# Minibinder variants against a DUF7673 domain-containing protein

The target is a DUF7673 domain-containing protein from Gammaproteobacteria.

Target sequence: MTTQTPINDFIHQLTHHESLRVRRIQQGVPALQRLIAVAQGETHQAAHCRRFLLSLYNSFEWPFDMRRLRALDPDLQQAALAVIELDWAGHEIHTHLHGGDEIFQDFWERETPPLPETD

Starting binder: SLERLYEFYAPEMDKLAAIVEARVAPELGAGTPAARRREREEMERVAELMSPDARRALQLYRERKEEERRRQ

This is the structural model for those sequences.
Amino acid sequence: MTTQTPINDFIHQLTHHESLRVRRIQQGVPALQRLIAVAQGETHQAAHCRRFLLSLYNSFEWPFDMRRLRALDPDLQQAALAVIELDWAGHEIHTHLHGGDEIFQDFWERETPPLPETD
Amino acid sequence: SLERLYEFYAPEMDKLAAIVEARVAPELGAGTPAARRREREEMERVAELMSPDARRALQLYRERKEEERRRQ
């Protein structure tokens, strides 16, 4: 036994932890792109996807009822799970996308109720 | 953001801190200035084996621990 065995074990565990991060990004970014494509549409599923994505972006302003995922097609449910894992990878969800700030701002605006008319 | 990076690494950095403290405390006494200096030196050596993101997360971890000590 070397005096460095706990340090060596730590480095091995850290390397494994980082390898999981890489795989989550590799799998998660395409899944995020699929959800974004659906979220940009006008279907009932689009609204569920927008709310799911907004909750990862800002959970304080956009709390999410996880039961809404029941209404998605099975392939979108799988994509949502991969995106949850992507969110754990140490980056803000929108930063994985070109134009991500604008995309998420659009979703924010679309889901915000209009102000009552006064005229 | 740096908070998201910290969140990813913090559980692993807790493990490293415990390992280093366990190595140093029997020799130098837990919490002594000599022990803290040795712990810092050991963490700096281990950081040389880390990825750039992990090194940055360790730096954030150590800064937050120092801030906690100042508030006591």

All structures and outcomes here come from computation, and none has been measured.

## The first helix and its polar contacts

The first variant changes binder Arg4 to Gln, Leu16 to Ile and Ala54 to Gly. It is strongly disfavored by the calculation, with no reliable placement on the target. In the starting design, Arg4 forms salt bridges with target Asp87 and Glu92, Leu16 rests on target Phe10, and Ala54 in the third helix grazes target Leu14 and Glu18. Neutral glutamine cannot form salt bridges, a plausible cost that is inseparable here from the other replacements.

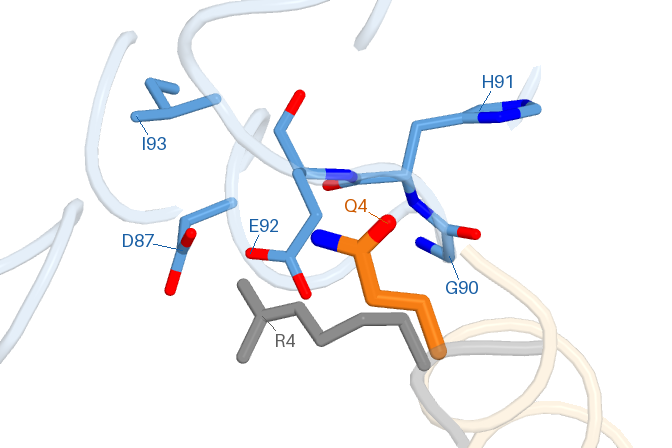
Binder Arg4 to Gln, overlaid on the earlier pose near target Asp87 and Glu92, with the old side chain gray, the new one orange and target residues blue. In every panel, a dashed line is a polar contact in that particular model; a bond that most other predictions lack is treated as absent in the text.

The starting design, still the current lead, next takes Arg4 to Ser, Val46 to Glu and Asp53 to Arg. Predicted affinity decreases sharply, and the binding geometry is uncertain. Each replacement could contribute: serine removes the charge at position 4, glutamate puts a charge where the second helix meets hydrophobic target Ile7 and Phe10, and arginine may repel target Arg21, the former salt-bridge partner of Asp53.

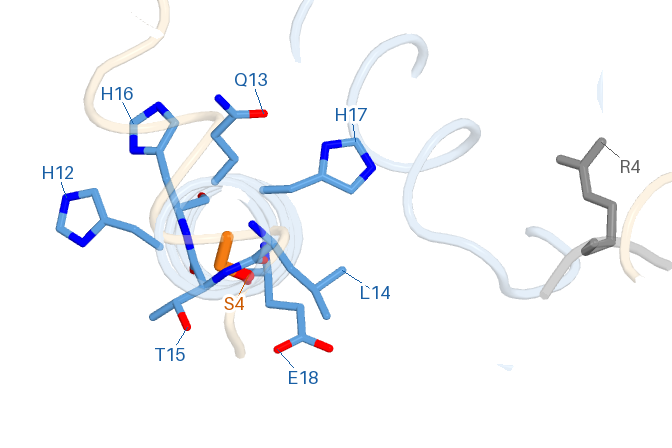
Binder Arg4 to Ser, overlaid on the earlier pose, with target His12 through Glu18 drawn.

Binder Tyr9 to His is tested alone. The predicted effect is strongly negative, and no dependable complex emerges. Tyrosine lies against target Leu14 and Glu18 and hydrogen-bonds to Glu18 and Arg21. The shorter histidine probably cannot combine that packing with the same polar reach.

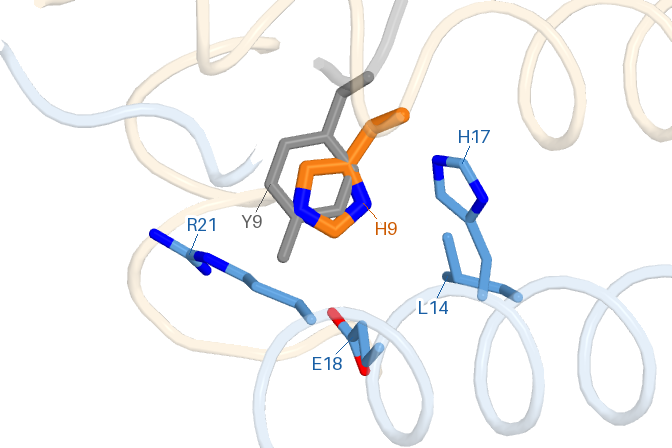
Binder Tyr9 to His, overlaid on the earlier pose beside target Leu14, His17, Glu18 and Arg21.

Leu5 to Met, Lys15 to Pro and Ile19 to Tyr all alter the binder's first helix. This variant is predicted to bind far more weakly and cannot be placed with confidence. Leu5 and Lys15 originally only brush the target, while Ile19 sits against target Pro6 and Ile7. Proline may disrupt the helix and tyrosine may crowd its site, but neither effect is isolated.

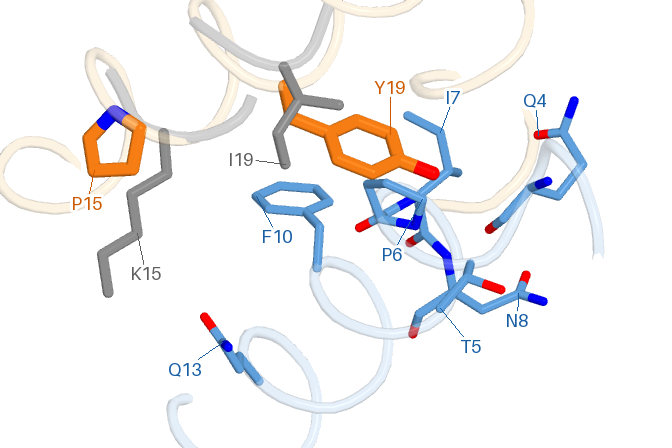
Binder Ile19 to Tyr and Lys15 to Pro, overlaid on the earlier pose near target Pro6, Ile7, Phe10 and Gln13.

With binder Arg23 to Lys, predicted affinity is essentially unchanged, and the starting design remains the current lead. Arginine hydrogen-bonds to target Gln4, whereas lysine finds no lasting partner. That bond therefore seems to contribute little.

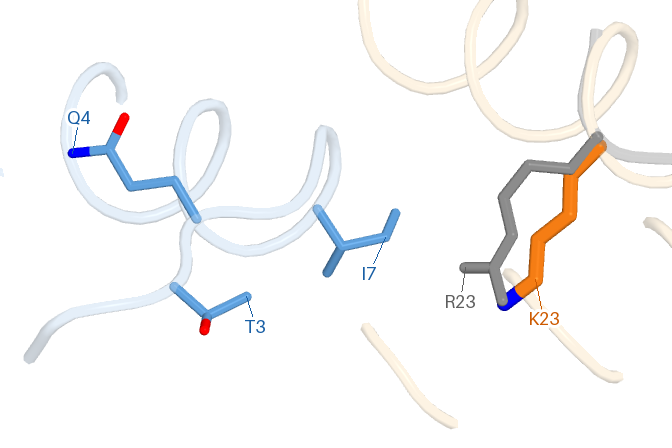
Binder Arg23 to Lys near target Thr3, Gln4 and Ile7.

## The surface around target Phe10 and Leu14

The next variant combines binder Leu5 to Met, Glu12 to Ile and Pro33 to Glu. The modelled interface improves, and this becomes the current lead. Ile12 keeps glutamate's contacts with target Leu14 and His17 and adds Phe10 and Gln13, suggesting that a nonpolar side chain suits this partly hydrophobic patch. Met5 settles against target Arg21, while position 33 stays off the interface. Elsewhere, binder Lys15 gains a hydrogen bond to target Gln13, and binder Met50 and Ala54 close in on target Leu14. No single replacement can take the credit.

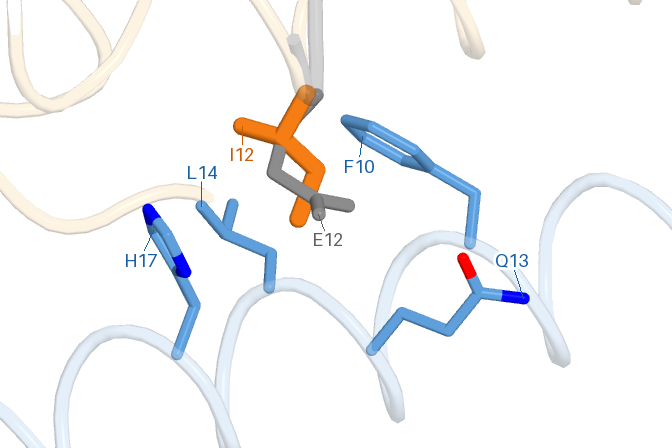
Binder Glu12 to Ile among target Phe10, Gln13, Leu14 and His17.

Met50 to Ile alters the loop after the binder's second helix. The calculation strongly disfavors it. Methionine touches target Phe10 and Leu14, while isoleucine meets Ile11, Leu14 and Glu18. Despite some added packing elsewhere, binder Phe8 loses its backbone hydrogen bond to target His17, and binder Tyr9 and Ile12 lose some packing. Branching close to the backbone may disturb how the first helix sits.

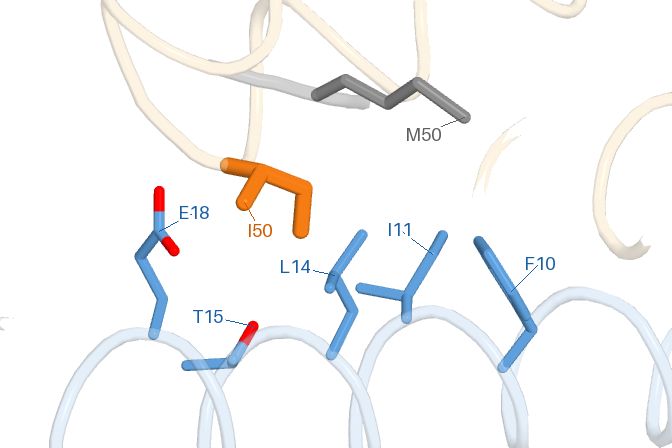
Binder Met50 to Ile beside target Phe10, Ile11, Leu14 and Glu18.

Changing binder Val46 to Phe makes the modelled interface deteriorate sharply. Either side chain contacts target Ile7 and Phe10, and binder Ile19 and Arg23 even gain packing in that area. However, binder Tyr9, Met50 and Ala54 all lose their packing against target Leu14, as though the rigid ring props the neighboring surfaces apart.

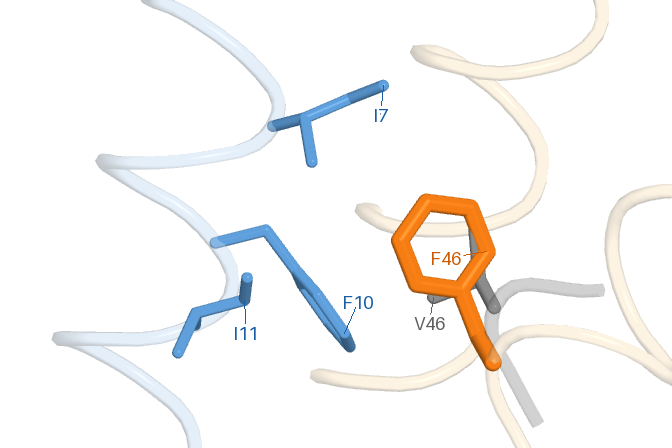
Binder Val46 to Phe facing target Ile7, Phe10 and Ile11.

Binder Ile12 to Ser is paired with Ser51 to Tyr. Predicted affinity decreases steeply, leaving no trustworthy arrangement to inspect. Serine is probably too small and polar to cover the target patch from Phe10 to His17. In the binder loop, bulky tyrosine may also fail to reproduce Ser51's hydrogen bond to target Glu18.

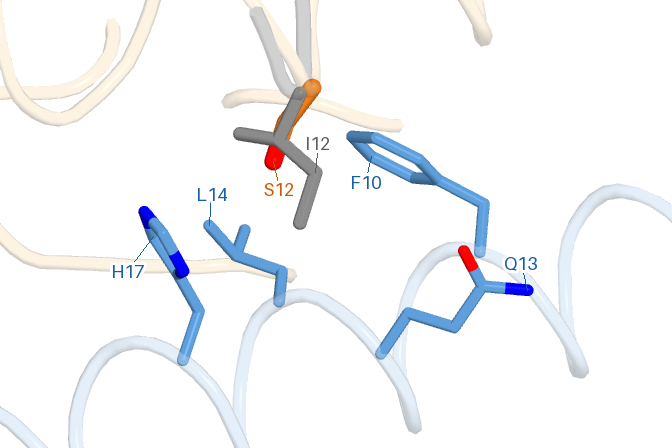
Binder Ile12 to Ser, overlaid on the earlier pose near target Phe10, Gln13, Leu14 and His17.

## The site near target His17 and Trp88, and the binder loop region

Binder Ser1 to Glu, Phe8 to Tyr and Met50 to Asp come together. The predicted effect is strongly negative, and the docking is unresolved. In the current lead, Ser1 skims target Gly90 and Glu92, Phe8 lies against target His17, Arg21 and Ala89, and Met50 covers target Phe10 and Leu14. Burying aspartate on that hydrophobic surface is a likely penalty, though repulsion from target Glu92 or the added hydroxyl at position 8 could also matter.

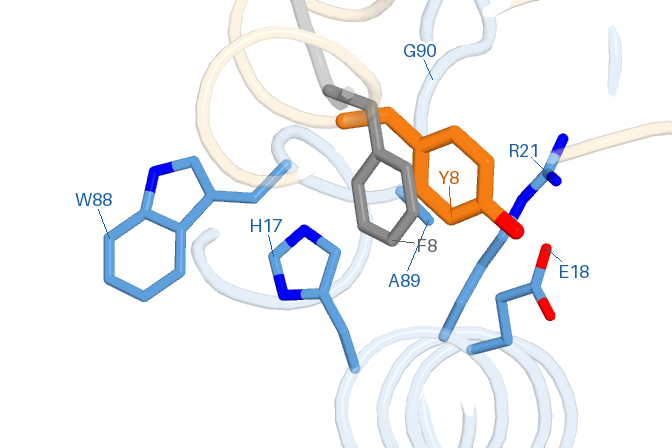
Binder Phe8 to Tyr, overlaid on the earlier pose near target His17, Arg21, Trp88 and Ala89.

A variant with only binder Phe8 to Trp is predicted to bind more tightly and becomes the current lead. Tryptophan retains phenylalanine's contacts, extends to target Leu20 and Trp88, and adds a side-chain hydrogen bond to target His17. The indole appears to fill this site more completely while supplying a donor that phenylalanine lacks.

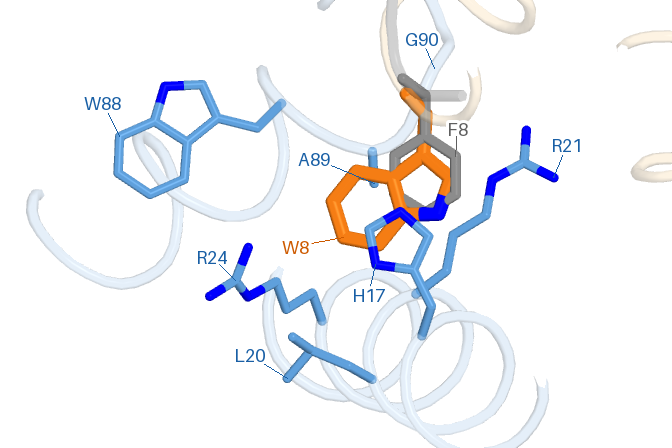
Binder Phe8 to Trp among target His17, Leu20, Arg21, Trp88 and Ala89.

Leu49 to Met changes the end of the binder's second helix. The predicted effect is about neutral, so leucine stays. Both side chains lean on target Ile11, which seems to accept either of these similarly sized nonpolar groups.

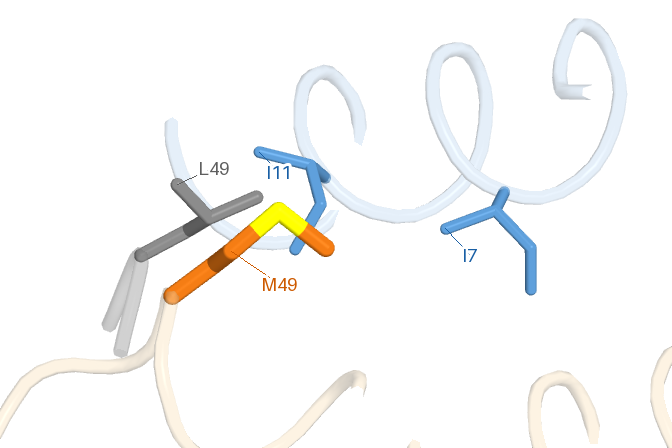
Binder Leu49 to Met near target Ile7 and Ile11.

With binder Trp8 to His, predicted affinity decreases greatly. Histidine still touches target His17, Arg21 and Ala89, reaches Gly90 and hydrogen-bonds to the Trp88 backbone. It gives up packing against target Leu20 and Trp88 and the side-chain bond to His17, while binder Tyr9 loses its bond to target Arg21. The new polar contact apparently cannot compensate for the smaller ring.

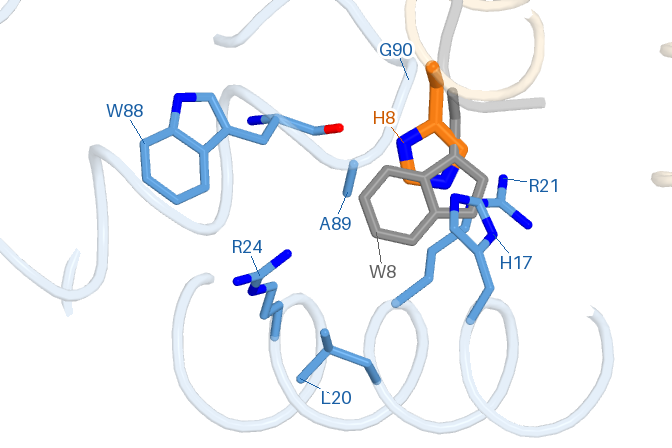
Binder Trp8 to His beside target His17, Leu20, Arg21 and Trp88.

Another variant changes binder Met5 to Leu, Trp8 to Phe and Ile12 to Gln. The modelled interface deteriorates. Position 5 loses the backbone hydrogen bond it makes to target Gly90 in the current lead, phenylalanine falls short of target Leu20 and Trp88, and glutamine no longer covers target Phe10 and Gln13. Reduced packing is a reasonable explanation, although each replacement's share is unknown.

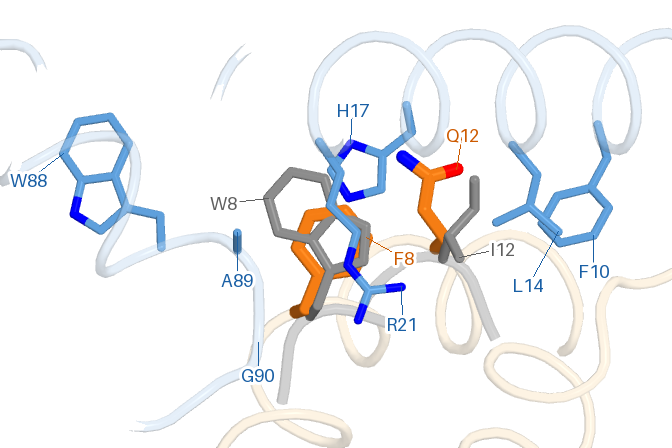
Binder Trp8 to Phe and Ile12 to Gln near target Phe10, Leu14, His17, Arg21 and Trp88.

Trp8 to Thr, Ile19 to Trp and Glu27 to Tyr span the binder's first helix. Together they are heavily disfavored by the calculation, and the binder shifts position. Thr8 keeps none of tryptophan's contacts, and Tyr27, like the glutamate before it, has no stable partner. Position 19 moves from target Pro6 and Ile7 to Leu14, Thr15 and Glu18, while binder Arg4 releases target Asp87. Removing a large anchor and adding bulk farther along the helix may drive the shift.

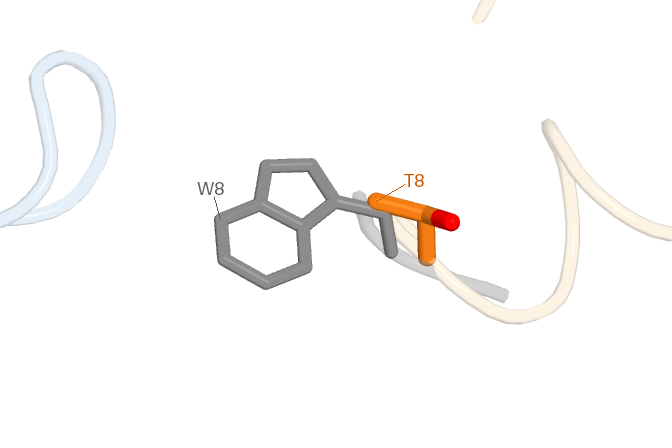
Binder Trp8 to Thr, with the old binder overlaid on the new pose and no target residue near enough to draw.

## The target's N-terminal region and the interface rim

Binder Arg23 to Ile accompanies Val46 to Leu. Predicted affinity increases, and both replacements enter the current lead. Arg23 has only glancing contact with target Gln4 and Ile7, whereas Ile23 nestles against target Thr3 and Ile7. Leu46 keeps target Ile7 but leaves Phe10, and binder Ile19 makes the opposite exchange. Better nonpolar coverage around target Ile7 may explain the gain, but the two replacements are not tested separately.

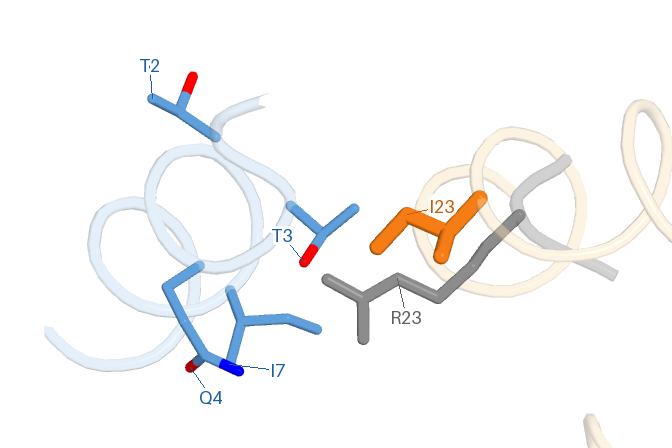
Binder Arg23 to Ile beside target Thr2, Thr3, Gln4 and Ile7.

Binder Lys15 to Leu is combined with Asp53 to Ser. The variant is predicted to bind much more weakly and is set aside. Leucine turns a faint contact with target Gln13 into packing against Phe10 and Gln13. Serine, however, forfeits the salt bridge to target Arg21, and binder Tyr9 also loses its hydrogen bond to that arginine. These polar losses probably outweigh the added packing.

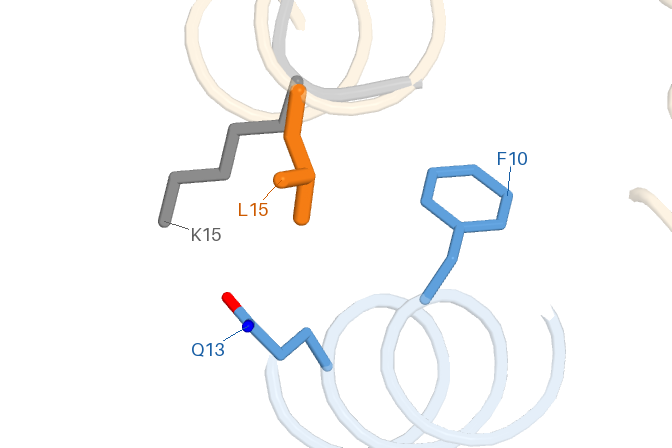
Binder Lys15 to Leu near target Phe10 and Gln13.

## The whole interface

The best design carries Leu5 to Met, Phe8 to Trp, Glu12 to Ile, Arg23 to Ile, Pro33 to Glu and Val46 to Leu. The calculation favors it over the start by a wide margin and models its interface with confidence.

Final binder: SLERMYEWYAPIMDKLAAIVEAIVAPELGAGTEAARRREREEMERLAELMSPDARRALQLYRERKEEERRRQ

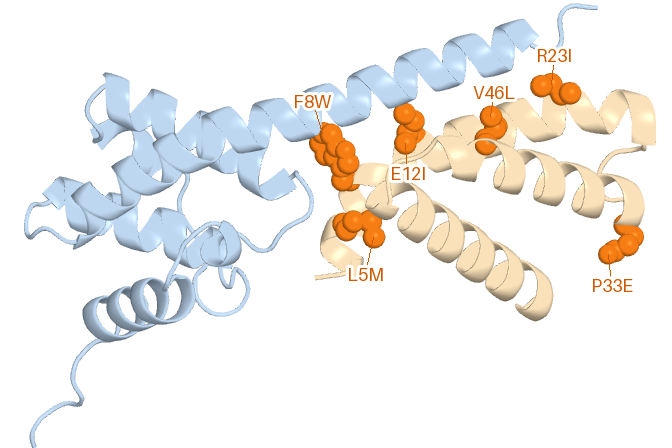
The final complex, with the target pale blue, the binder pale orange and side chains that differ from the start as orange spheres.

The predictions favor a binder whose first helix carries most of the interface. Position 8 suits a large aromatic, with tryptophan the best tried, reaching from target His17 and Leu20 to Trp88. Aliphatic side chains at binder positions 12, 16, 19, 23 and 46, with a flexible Met50, cover the target's hydrophobic strip of Pro6, Ile7, Phe10 and Leu14. The favored designs also keep their polar pairings: binder Arg4 with target Asp87 and Glu92, binder Tyr9 and Ser51 with target Glu18, and binder Tyr9 and Asp53 with target Arg21.

Single replacements in the binder argue against histidine at 8 or 9, phenylalanine at 46 and isoleucine at 50. With less certainty, the combined variants argue against removing the charges at 4 and 53, placing acids on the hydrophobic strip, or putting proline within the first helix.